User: What chemical problem does this site on the Thalassospira lipoprotein SmpA/OmlA domain-containing protein pose for a nanobody?

Target: MPPHVKAIIAPLLAILLISCDDGTGYYREKINELVPIGTTEQVTLEEVTGIGWIYTYDPLDNSYLVYDPKQNENTFVRVGIKIYLDDQRKVKNINIRSFANFM

Starting nanobody: QVKLQESGGGLVQPGGSLRLSCASSVPVTSFNFVGWYRQAPGKQRELVAGIYSSGGTDYADSVKGRFTISRDDAKNTVFLQMNSLTTEDTAVYYCNALQLIAGFLYDYWGQGTQVTVSS

Modelled complex:
Amino acid sequence: MPPHVKAIIAPLLAILLISCDDGTGYYREKINELVPIGTTEQVTLEEVTGIGWIYTYDPLDNSYLVYDPKQNENTFVRVGIKIYLDDQRKVKNINIRSFANFM
Amino acid sequence: QVKLQESGGGLVQPGGSLRLSCASSVPVTSFNFVGWYRQAPGKQRELVAGIYSSGGTDYADSVKGRFTISRDDAKNTVFLQMNSLTTEDTAVYYCNALQLIAGFLYDYWGQGTQVTVSS
């Protein structure tokens, strides 16, 4: 049962097994709330840093890699957020990916 | 290879203070974030304090007002000043540094320093 969609805290179960949250659901919901498509670069960086996340720019694809350091409390799965900008430097796309073990 | 070395742990009585140091083999200005994490036996590791490249800081609620993180760029060292210690602060304290370079995340951990608060 992969990452899931509503804010269902799957009755984390007590249940069966699951398991199927790859760690991305929270970050997908949070980043889409903070920086909807069309958000400016400046506001994006202000929102991200305002909640304690860090970032770096990647000029190869005109994007920001964004990371929440709180994830380092648990090393099992790490989630990265890629925020792509258009030519007017507004958010055009956001990719979320999990790293089963980055380095 | 980036190396982090913690020091300054030890045994202290409740109400006492300790200052932890995290010495880096590279400039601390090269990190996007440096954090102090702690782990007590049988508990999950927790982020206690962090300092961002901007100089901004953040703290766990359990340590706000008692702990202060700071950075000395000339010494390549990040400090954690811990005041008003209680037995609940007993843990191994780890320094962690994050670098985000060209779409990649690198993290580095020290080996930890024990803090024991006991009468």

Model: A binder has to cover exposed hydrophobic side chains while accommodating the charged ones around them. The target's strands display Ile54, Tyr67 and Phe99 along with Arg78, Lys82 and Arg97, and a loop adds Pro69, Lys70 and Glu73. Numbering is sequential along each chain, with no antibody scheme. All structures and binding effects here are computed predictions, not laboratory measurements.

User: What does binder Gly103 to Asp do?

Model: Gly103, in CDR3, only grazes target Thr56, Asp58, Leu65 and Arg97. The substitution is predicted to strengthen binding, and this mutant becomes the incumbent, the design that further substitutions build on. Asp103 forms salt bridges with target Lys82 and Arg97, plus a backbone hydrogen bond to Arg97. These attractions probably outweigh repulsion from the target's nearby Asp58.

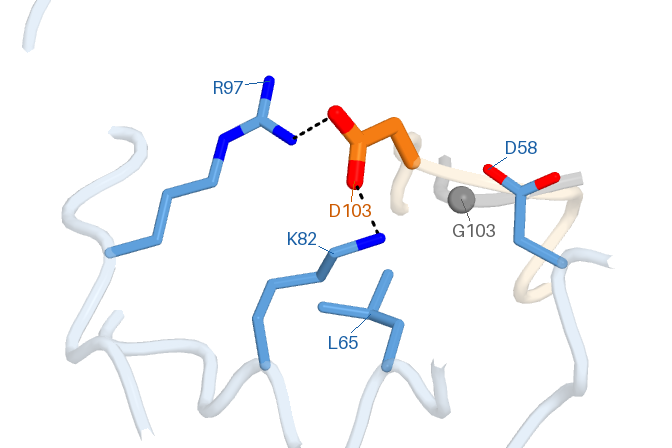
Gly103 to Asp, with the old residue gray, the new one orange, and target Asp58, Leu65, Lys82 and Arg97 blue. In every panel, a dashed line is a polar contact in that particular model; some don't hold up in repeat predictions, and the text doesn't count them.

User: And binder Leu105 to Met?

Model: This CDR3 leucine rests against target Tyr67 and Phe99. Predicted binding is essentially unchanged, so the incumbent stays. Methionine keeps Tyr67 and trades Phe99 for target Arg78, apparently an even exchange.

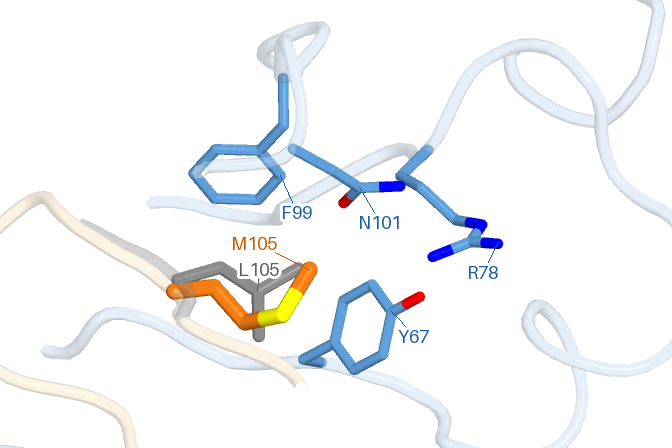
Leu105 to Met, with target Tyr67, Arg78, Phe99 and Asn101.

User: What about binder Asn32 to Phe, in CDR1?

Model: Asn32 lies against target Ile54 and hydrogen-bonds to the backbone of target Tyr55. Phenylalanine is predicted to destabilize the complex greatly and is not kept. No reliable binding arrangement emerges, so the cause is uncertain, but the ring may be too bulky and cannot make that hydrogen bond.

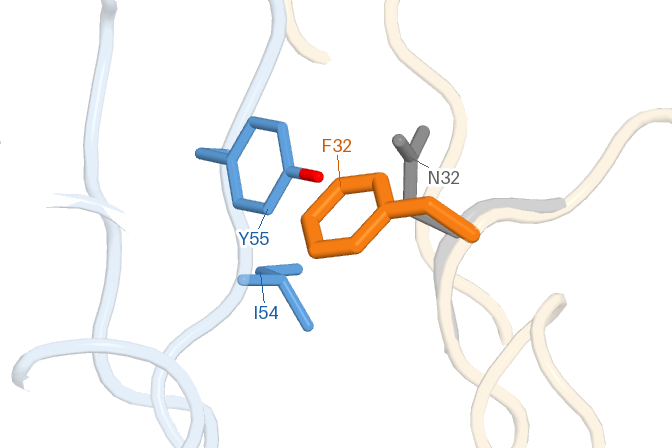
Asn32 to Phe, overlaid on the earlier design's pose, with target Ile54 and Tyr55.

User: How does binder Asp107 to Gln fare?

Model: Asp107, in CDR3, has a salt bridge with target Arg78. Glutamine is predicted to stabilize the complex and joins Asp103 in the incumbent. It hydrogen-bonds to Arg78 instead, and other contacts shift. Binder Arg45 gains a backbone hydrogen bond to target Asn74, binder Tyr52 meets target Pro69, and binder Asp58 meets target Lys70. Meanwhile, binder Tyr37 and Asn96 let go of target Asn72, and binder Leu47 loses its backbone hydrogen bond to target Glu73. The benefit may come from this wider resettling.

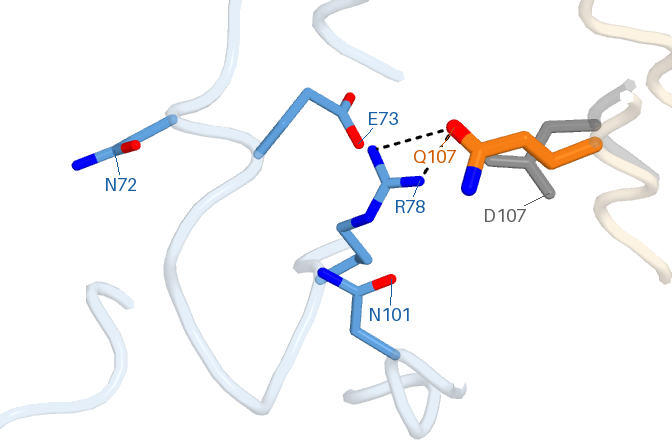
Asp107 to Gln, with target Asn72, Glu73, Arg78 and Asn101.

User: What does binder Leu105 to Met do on this background?

Model: Leu105 still touches target Tyr67 and Phe99. Again the substitution is predicted to leave binding much the same, and leucine stays. Methionine now contacts both rings, which suggests that one flexible hydrophobic chain can stand in for another.

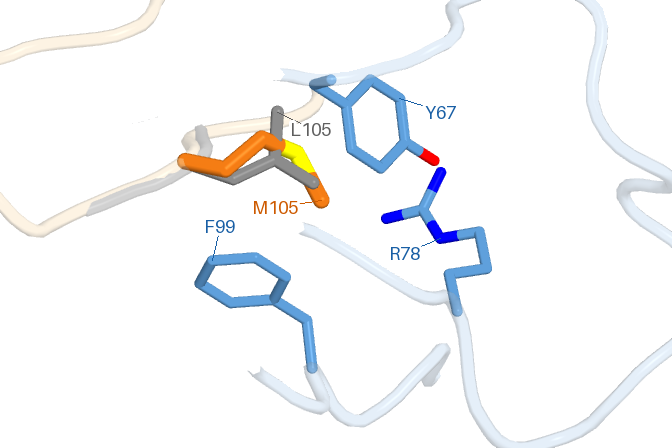
Leu105 to Met, with target Tyr67, Arg78 and Phe99.

User: And binder Phe33 to Ile?

Model: This CDR1 ring covers target Ile54 and Pro69. Isoleucine is predicted to weaken binding severely, so phenylalanine remains. The mutant cannot be placed on the target with confidence. A shorter, branched side chain plausibly fails to span the patch.

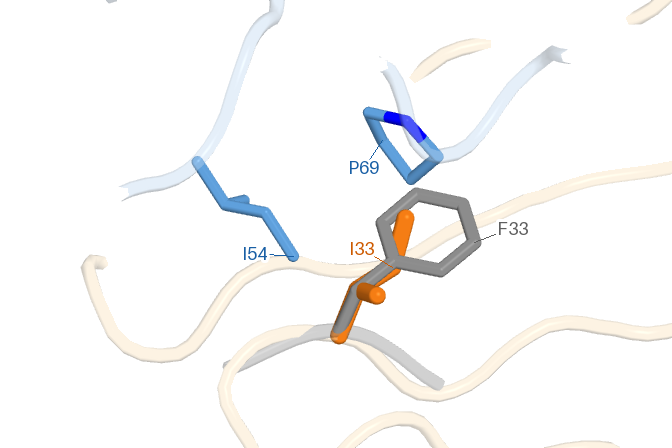
Phe33 to Ile, overlaid on the earlier design's pose, with target Ile54 and Pro69.

User: What happens with binder Asn32 to Tyr?

Model: The asparagine contacts target Ile54 and the Tyr55 backbone. A large destabilization is predicted, and the incumbent stands. There is no trustworthy geometry to inspect, but tyrosine may share phenylalanine's problem of bulk despite its hydroxyl.

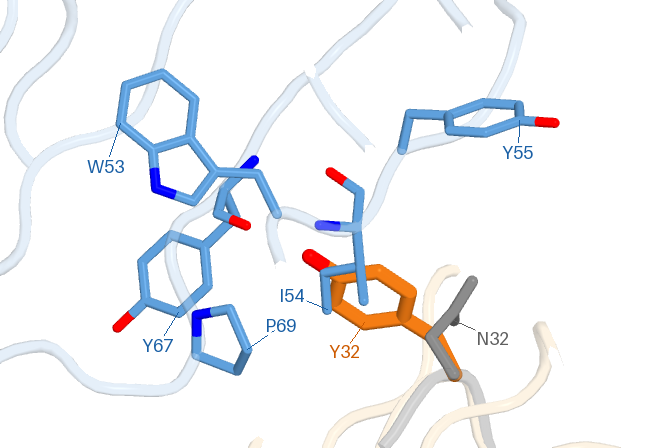
Asn32 to Tyr, overlaid on the earlier design's pose, with target Trp53, Ile54, Tyr55, Tyr67 and Pro69.

User: How about binder Leu105 to His?

Model: Leucine sits on target Tyr67 and Phe99. Histidine is predicted to weaken binding sharply and is dropped. It touches both rings and also target Arg78, so the contacts alone do not explain the loss. Partly burying a polar, rigid ring may be costly.

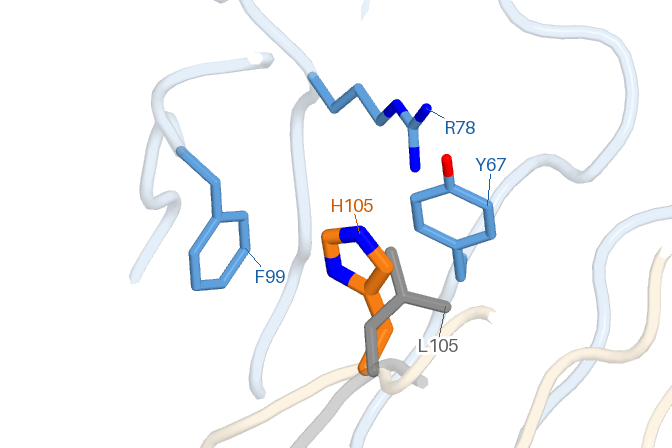
Leu105 to His, with target Tyr67, Arg78 and Phe99.

User: And binder Leu105 to Tyr?

Model: Starting from the same leucine contacts with target Tyr67 and Phe99, this substitution is predicted to destabilize the complex greatly, so leucine is retained. Tyrosine keeps both partners, but binder Gln107 loses its hydrogen bond to target Arg78. Together with histidine and methionine, this suggests that rings fit here less well than aliphatic chains.

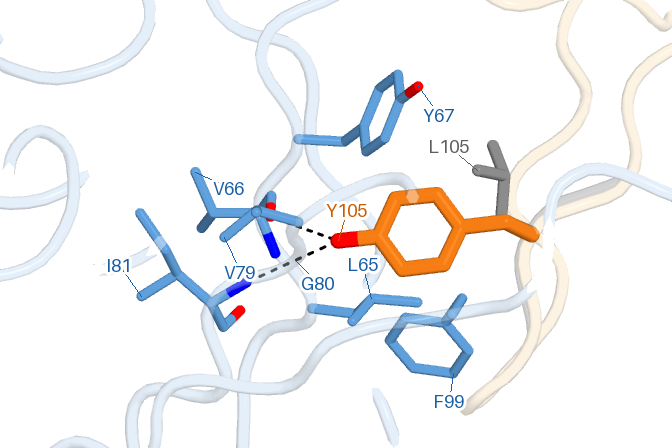
Leu105 to Tyr, with target residues including Leu65, Tyr67, Ile81 and Phe99.

User: What does binder Phe33 to Leu do?

Model: Phe33 lies across target Ile54 and Pro69. Binding is predicted to be far weaker with leucine, leaving the incumbent in place. The mutant finds no dependable docking position. Since isoleucine behaves similarly, hydrophobicity alone seems insufficient, and the broad, flat ring probably matters.

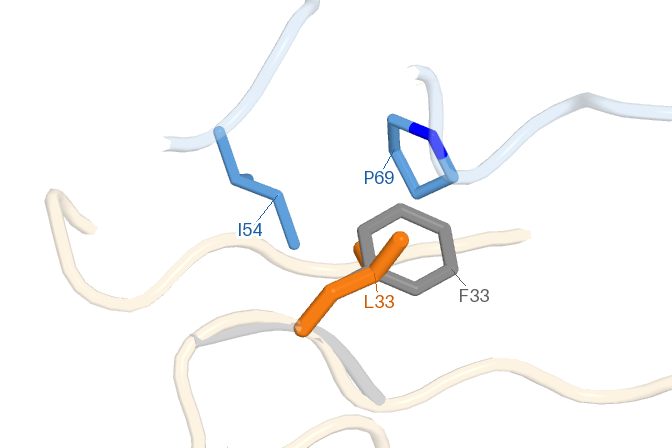
Phe33 to Leu, overlaid on the earlier design's pose, with target Ile54 and Pro69.

User: And binder Asn32 to Arg?

Model: Asn32 tucks beside target Ile54, bonding to the Tyr55 backbone. Arginine is predicted to destabilize the complex severely and is discarded. Its contacts cannot be assigned with confidence. Arginine can donate hydrogen bonds, so size is the likeliest problem it shares with phenylalanine and tyrosine.

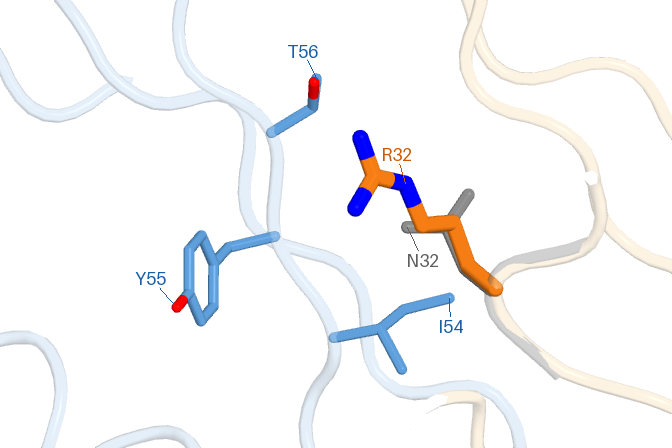
Asn32 to Arg, overlaid on the earlier design's pose, with target Ile54, Tyr55 and Thr56.

User: What about the binder's own Asp58 to Leu?

Model: This CDR2 aspartate leans on target Lys70 and forms a salt bridge with it. The substitution is predicted to weaken binding greatly, so aspartate stays. Leucine only brushes target Thr49 and Ile54. Further away, binder Leu100 loses its backbone hydrogen bond to target Thr56, and binder Ala102 parts from target Asp58. This suggests that the whole binder shifts, so the missing salt bridge need not be the cause.

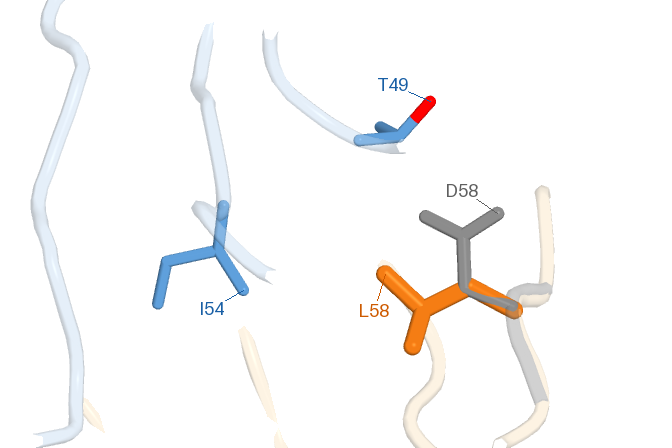
Binder Asp58 to Leu, with the old binder overlaid on the new pose beside target Thr49 and Ile54.

User: How does binder Asn96 to Lys fare?

Model: In the incumbent, this CDR3 asparagine has no consistent partner on the target. Lysine is predicted to strengthen binding and is carried forward with Asp103 and Gln107. It reaches target Glu73 and forms a salt bridge, which probably more than offsets sitting near the positive target Arg78. Binder Leu105 and Gln107 now rest against Arg78, although Gln107 loses its hydrogen bond to it.

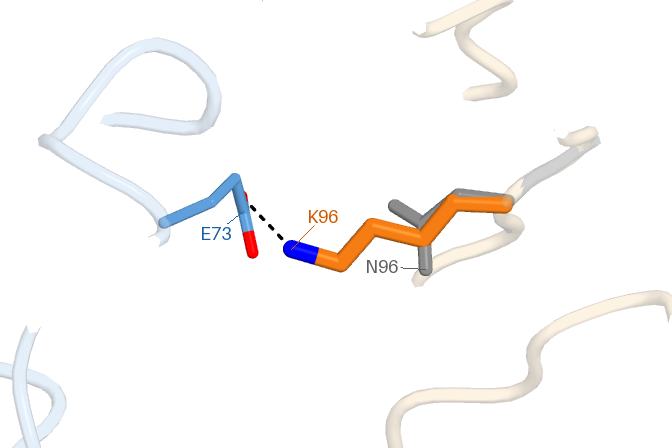
Asn96 to Lys, with target Glu73.

User: And binder Ala102 to Phe?

Model: Ala102, in CDR3, touches target Asp58. The predicted stability of the complex hardly moves, so alanine remains. Phenylalanine keeps that contact and adds target Pro59, while binder Asn32 regains its hydrogen bond to the target Tyr55 backbone, which the incumbent by now lacks. The extra contact may be too peripheral to matter.

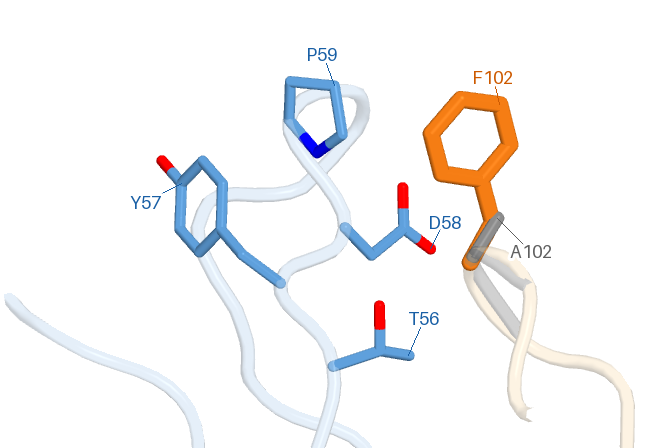
Ala102 to Phe, with target Thr56, Tyr57, Asp58 and Pro59.

User: What happens with binder Phe33 to Tyr?

Model: Phenylalanine contacts target Ile54 and Pro69. Tyrosine is predicted neither to strengthen nor to weaken binding appreciably, and the incumbent holds. The new ring stays on Pro69 but leaves Ile54. Set beside isoleucine and leucine, this suggests that an aromatic face against the proline is the important feature.

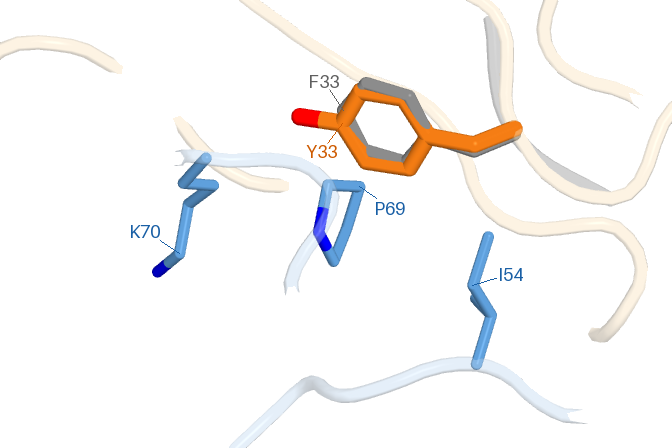
Phe33 to Tyr, with target Ile54, Pro69 and Lys70.

User: And binder Asp58 to Ile?

Model: The aspartate lies along target Lys70 and pairs with its charge. Predicted binding stays about level, so the substitution is not adopted. Isoleucine still touches Lys70, without a salt bridge, and binder Tyr37 loses a hydrogen bond to target Glu73. The charge pair therefore looks dispensable. Keeping contact with Lys70 may matter more, though it is unclear why isoleucine manages this and leucine does not.

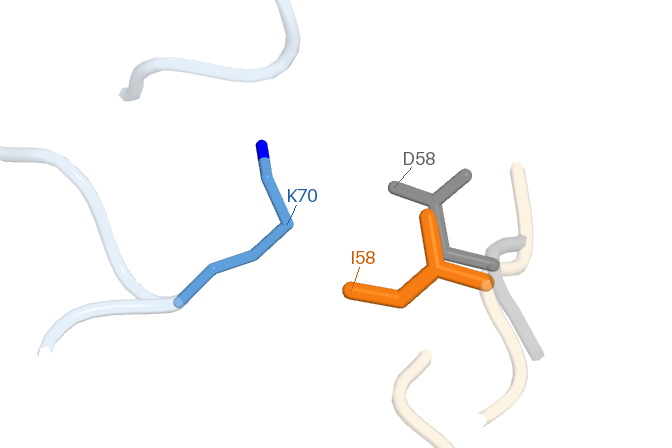
Binder Asp58 to Ile, with target Lys70.

User: Which design is best overall?

Model: It is the mutant combining Gly103 to Asp, Asp107 to Gln and Asn96 to Lys. It is predicted to bind far more strongly than the starting nanobody, with a confidently modelled interface.

Final nanobody: QVKLQESGGGLVQPGGSLRLSCASSVPVTSFNFVGWYRQAPGKQRELVAGIYSSGGTDYADSVKGRFTISRDDAKNTVFLQMNSLTTEDTAVYYCKALQLIADFLYQYWGQGTQVTVSS

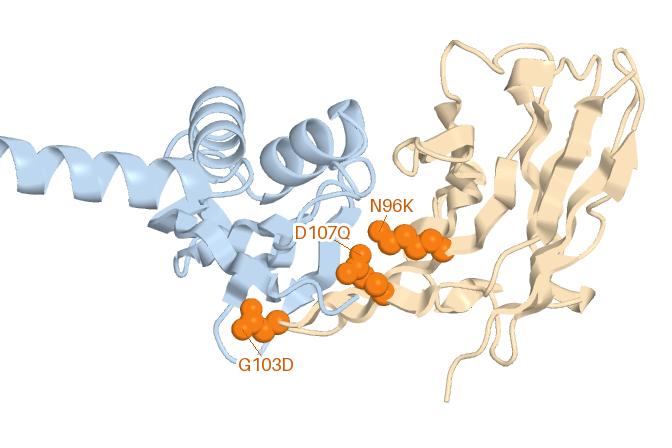
The whole final complex, with the target pale blue, the binder pale orange and the side chains that differ from the start as orange spheres.

User: So what does this target want from a binder?

Model: The predictions favor a hydrophobic center with complementary charges around it. Binder Phe33, Tyr52, Leu98 and Leu100 together cover target Ile54, Tyr67 and Pro69, though among these only position 33 is probed. It favors an aromatic ring, either phenylalanine or tyrosine. Binder position 32 favors its compact asparagine, and position 105 favors leucine or methionine against target Tyr67 and Phe99.

Around that center, they favor binder Asp103 facing target Lys82 and Arg97, binder Lys96 facing target Glu73, and a neutral Gln107 on the binder beside target Arg78. Binder position 58 accepts aspartate or isoleucine against target Lys70, and position 102 gains nothing evident from phenylalanine.

They argue against bulky side chains at binder position 32, branched aliphatic ones at 33, histidine or tyrosine at 105, and leucine at 58. They also caution against treating every salt bridge as essential, since giving one up is predicted to strengthen binding at position 107 and can leave it unchanged at 58.